The target is a SnoaL-like protein from Streptomyces.

Target sequence: MADIDKLMERYSAVWNERDAGQRHDLAVELWAEDGVYVTGANEHRGIAAIEAAVTAAYDDFLSKGFGFHLASEVAAHHQGVKFTWHMTADGSDEPVSIGHEFLLLGEDGRITHDYQFMELMPGS

Starting minibinder: SRLLREIAKGLTDSELAFLAFRFLMKAVYLRENGEDEEDEEEEEEYDEMAEIVLEELRRRRRERQ

All structures and outcomes here are computed predictions; none was measured.

The first variant is E40A, at a binder helix 3 position with no stable target contact. The substitution is predicted to be neutral for binding. Alanine makes no lasting contact either, and binder D13 slips off target G91 at no apparent cost. The starting design remains the best so far.

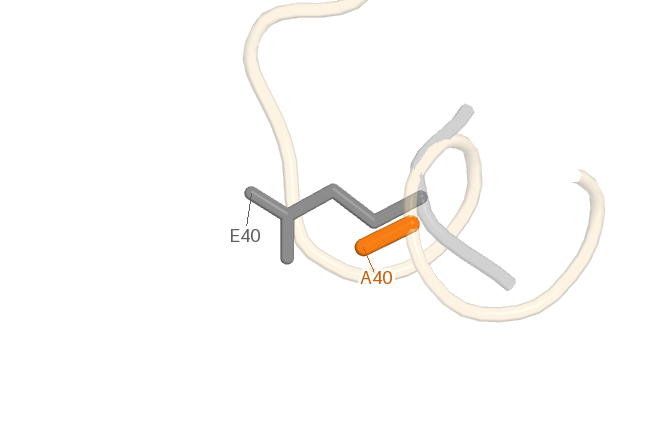
E40A, with no target residue near enough to draw; close-ups show old side chains in gray, new ones in orange and target residues in blue. Here and below, any dashes link polar atoms that lie close in one sampled model; a bond that most other predictions lack is treated as absent in the text.

F18G and R22Y change binder helix 2, where F18 rests against target V96, M121 and S124, and R22 grazes the last two. The pair is expected to make a looser partner and is dropped. Y22 reaches target G123, but G18 only brushes V96. Lost packing may be responsible, though the substitutions are not separated.

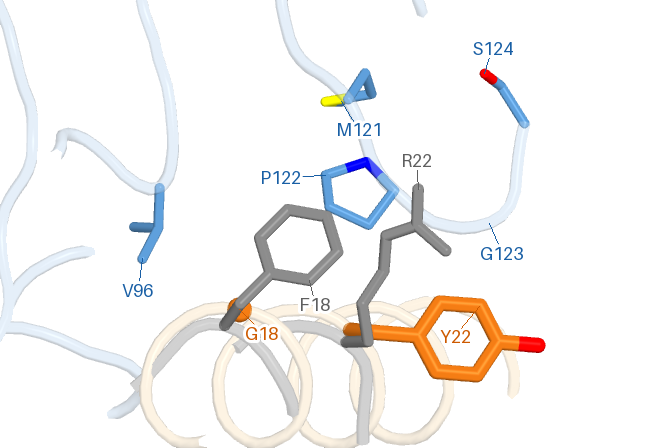
F18G and R22Y with target V96 and M121 through S124.

S14A replaces a helix 2 serine that hydrogen-bonds to target S92 and touches E94. This variant is modelled to bind about as tightly as the best design so far and is not kept. A14 still touches target E94, so the hydrogen bond seems dispensable.

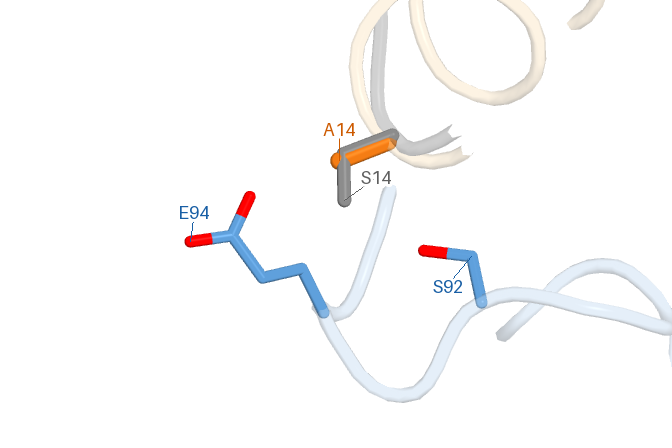
S14A with target S92 and E94.

R58E reverses a helix 3 charge in marginal contact with target K64. The model suggests that recognition is unaffected, and R58 stays. E58 finds no steady partner. Binder R61 trades its salt bridge with target D90 for contact with G91, while binder D13 and F18 lose target G91 and M121, respectively.

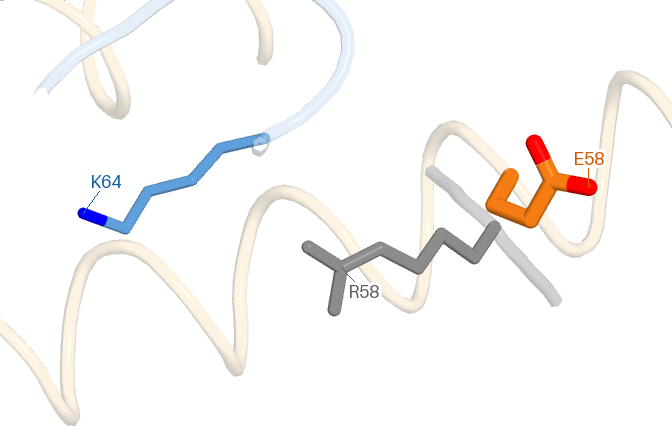
R58E with target K64.

F21Q replaces a helix 2 ring nestled among target F61, F66, M87, V96 and S97. It is predicted to be highly unfavorable for binding and is discarded. The binder can no longer be placed reliably. A polar amide is probably a poor match for this largely hydrophobic patch.

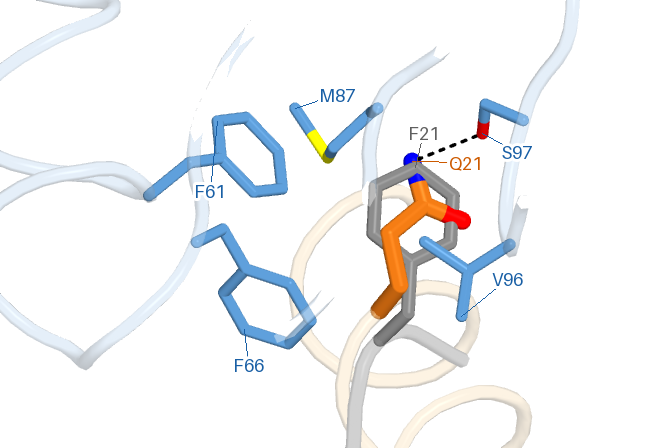
F21Q with target F61, F66, M87, V96 and S97.

F18A and R22Y revisit the ring lying on target V96, M121 and S124 and the arginine skimming the latter two. The target is predicted to find this a looser partner, so neither is kept. Y22 meets target M121, while A18 scarcely reaches V96 and M121. Like glycine, alanine may be too small, although R22Y could contribute to both results.

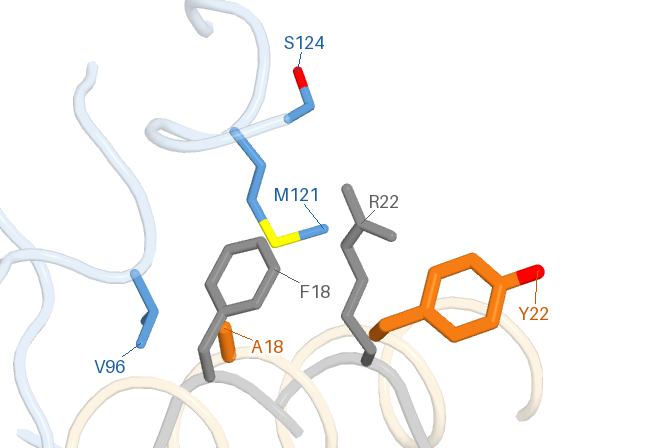
F18A and R22Y with target V96, M121 and S124.

L54Y enlarges a helix 3 residue that sits against target F66. The variant is computed to bind far less tightly than the best design so far, and L54 stays. No dependable arrangement of the complex emerges, possibly because tyrosine cannot fit the space leucine fills.

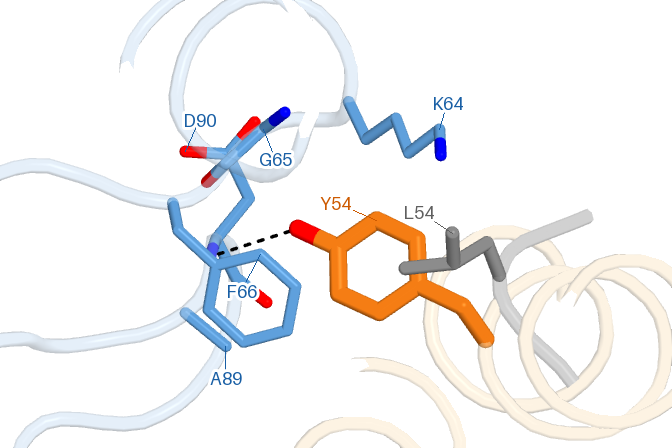
L54Y with target K64, G65, F66, A89 and D90.

F18K and R61I replace the ring on target V96, M121 and S124 and a helix 3 arginine salt-bridged to target D90. The model suggests that together they enhance recognition, making this the best design so far. K18 retains contact with target V96 and forms a salt bridge with E94, while I61 lies against target D90 and G91. Lysine plausibly suits its site by offering both a hydrocarbon stem and a positive tip, but this variant alone cannot divide the credit.

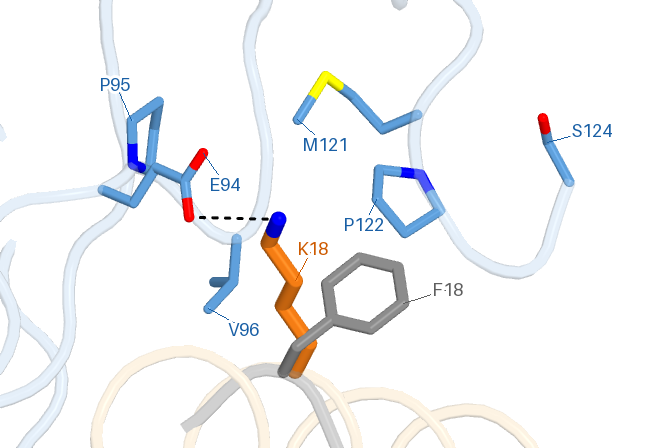
F18K with target E94, P95, V96, M121, P122 and S124.

F21L and I61R alter the ring in the target's hydrophobic patch and the isoleucine beside target D90 and G91. The combination is predicted to be strongly unfavorable and is dropped. L21 keeps most of the ring's neighbors, exchanging target S97 for P122, and R61 regains its salt bridge with target D90. Leucine may fill the patch less well, though the reversion could also matter.

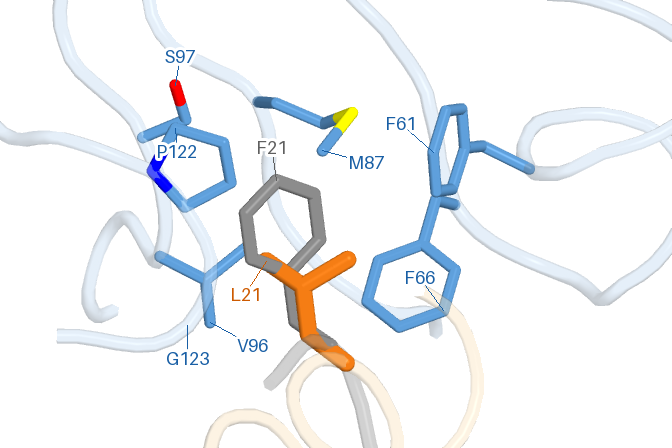
F21L with target residues including F61, F66, M87, V96 and P122.

K18F replaces the lysine that pairs with target E94 and touches V96. It is expected to make the binder a much looser partner. The ring contacts target M121 and S124, and the salt bridge is gone. With binder I61 unchanged, this isolates a benefit of K18, which stays.

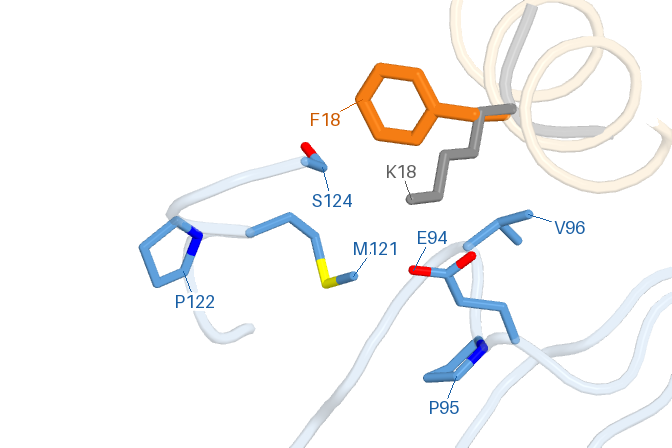
K18F with target E94, P95, V96, M121, P122 and S124.

R31L changes a helix 2 arginine that forms a salt bridge with target D60. Predicted binding is far weaker than for the best design so far, and R31 is retained. Leucine makes no persistent contact, suggesting that this position needs reach and positive charge.

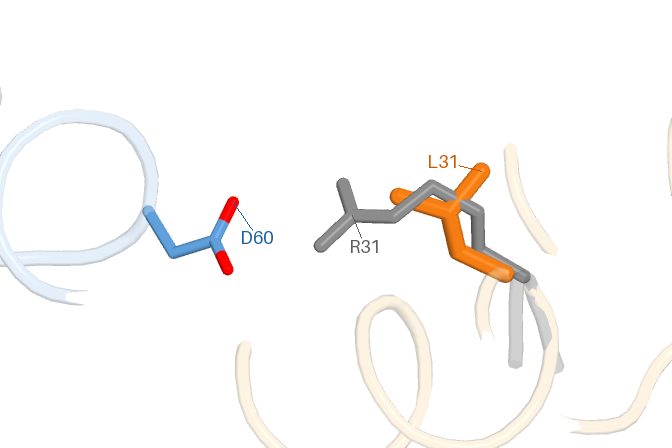
R31L with target D60.

A17V adds bulk to a helix 2 alanine lightly touching target F66, A89, S92 and V96. The model suggests that it severely hinders recognition, so A17 stays. The binder's placement becomes uncertain. A branched side chain may hold the helix away from the target.

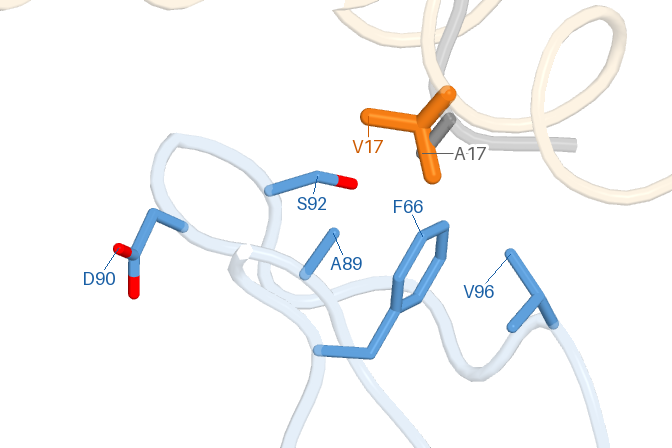
A17V with target F66, A89, D90, S92 and V96.

D13M replaces a helix 2 aspartate that just reaches target G91 and S92. It is computed to be neutral for binding and is not adopted. M13 settles on target G91 as binder I61 loses that contact, perhaps an even trade. Binder L54 also picks up target K64.

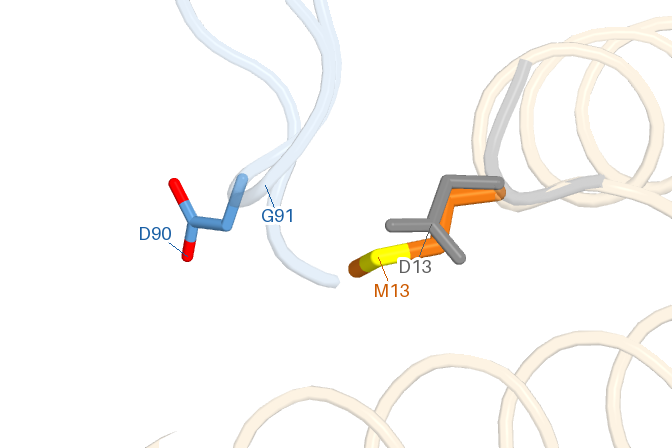
D13M with target D90 and G91.

L54Q puts an amide in place of the leucine against target F66. The predicted result is a looser partner, and leucine stays. Q54 hydrogen-bonds to the backbone of target K64, while binder R58 loses its own bond there. The exchange apparently does not repay the lost hydrophobic contact.

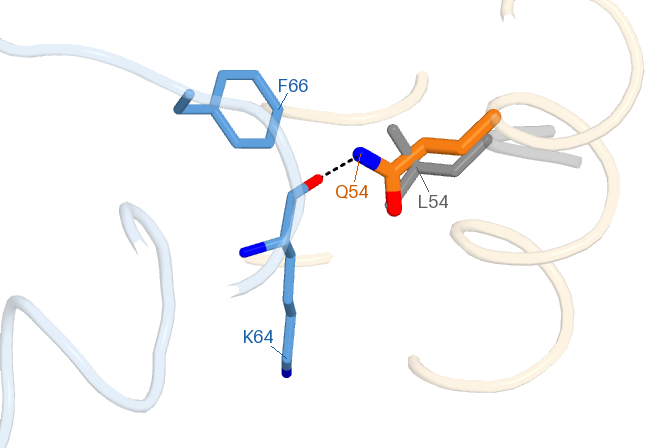
L54Q with target K64 and F66.

K18M substitutes an uncharged chain for the lysine on target E94 and V96. The variant is modelled to bind less tightly than the best design so far and is set aside. Methionine preserves the contact with target V96 but cannot form the salt bridge, which points to charge as part of lysine's advantage.

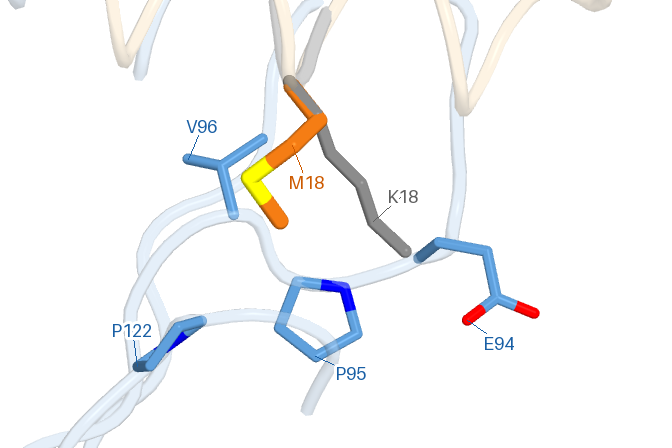
K18M with target E94, P95, V96 and P122.

A20M and R22S change helix 2, where A20 grazes target F66 and R22 grazes target P122 and G123. The model suggests that the pair greatly hinders recognition, and neither is kept. There is no reliable complex to inspect. Crowding by methionine is plausible, but an effect of R22S cannot be excluded.

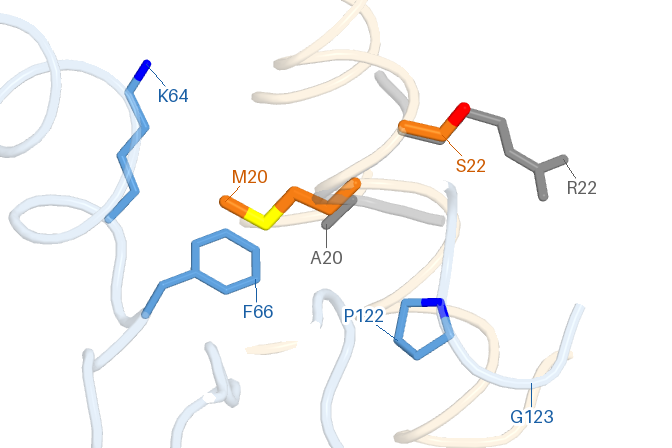
A20M and R22S with target K64, F66, P122 and G123.

D47Q neutralizes a helix 3 residue that has no consistent target contact. It is predicted to be favorable for binding and joins the best design so far. Q47 only brushes target K64, which binder L54 now also contacts. The helix may sit more snugly, but these small changes do not fully explain the gain.

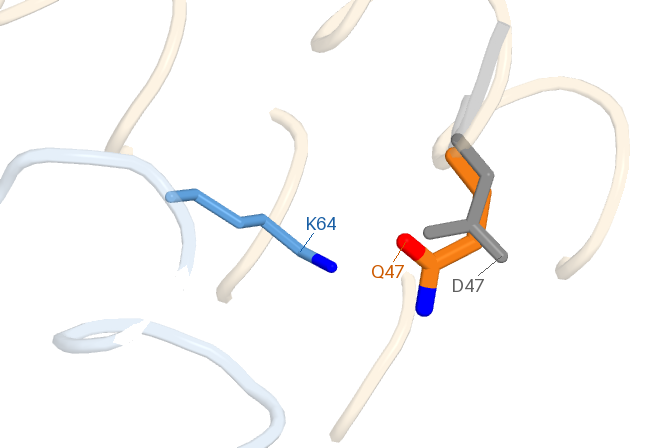
D47Q with target K64.

S14H and L24R replace two helix 2 residues, a serine now hydrogen-bonded to target E94 and a leucine against target F61, K64 and F66. The target is expected to find this a far looser partner, and both are dropped. H14 maintains the serine's contacts. R24 bonds to the backbone of target D60, but leaves F66 and brings positive charge near K64. Repulsion and lost packing are likely causes, though neither substitution is tested alone.

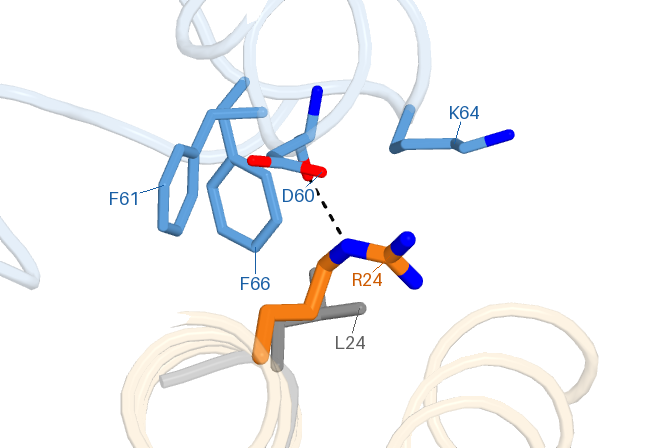
L24R with target D60, F61, K64 and F66.

R58E returns, this time with the arginine hydrogen-bonded to the backbone of target K64. The variant is predicted to bind less tightly than the best design so far, so R58 stays. Glutamate cannot donate that bond and hardly touches target K64. The earlier neutral result probably reflects an arginine that had no such bond to lose.

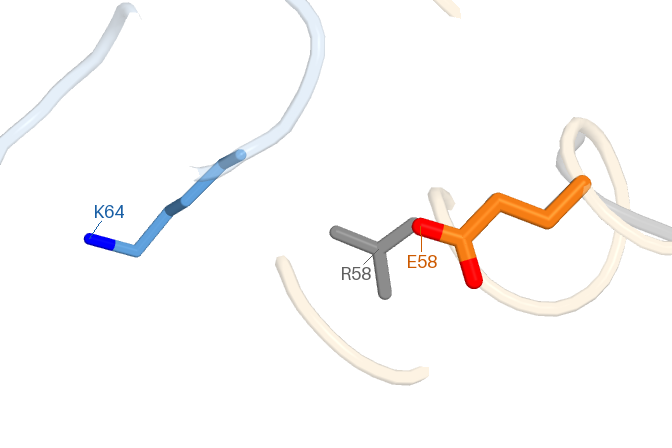
R58E with target K64.

The best design overall carries F18K, D47Q and R61I, and its predicted binding is far better than that of the start.

Final sequence: SRLLREIAKGLTDSELAKLAFRFLMKAVYLRENGEDEEDEEEEEEYQEMAEIVLEELRRRIRERQ

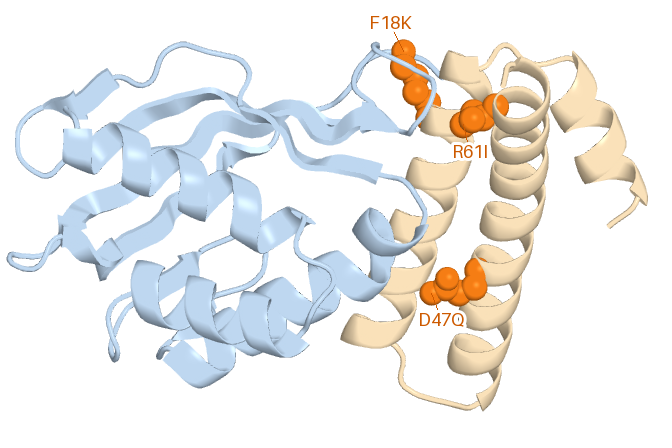
The final complex, with the target in pale blue, the binder in pale orange and the side chains changed by F18K, D47Q and R61I as orange spheres.

The predictions favor a binder with a hydrophobic center flanked by well-placed positive charges. At the center, aromatic F21 covers target F61, F66, M87 and V96, supported by binder L24 and L54 on target F66 and binder M25 and V28 on target F61. On either side, binder K18 pairs with target E94 and binder R31 with target D60, while binder R58 donates a hydrogen bond to the backbone of target K64. Neutral glutamine is preferred over aspartate at binder position 47. Binder I61 on target D90 and G91, and hydrogen bonds from binder S14 and E32 to target E94 and N42, complete the interface, though their individual value is not established.

The predictions argue against polar replacements in the center, a bulky ring at binder position 54, and loss of positive charge at binder positions 18 and 31, or at 58 once its hydrogen bond forms. They favor keeping binder position 17 small. More tentatively, since the evidence comes from paired substitutions, they also favor a small residue at binder position 20 and no positive charge at 24, next to target K64.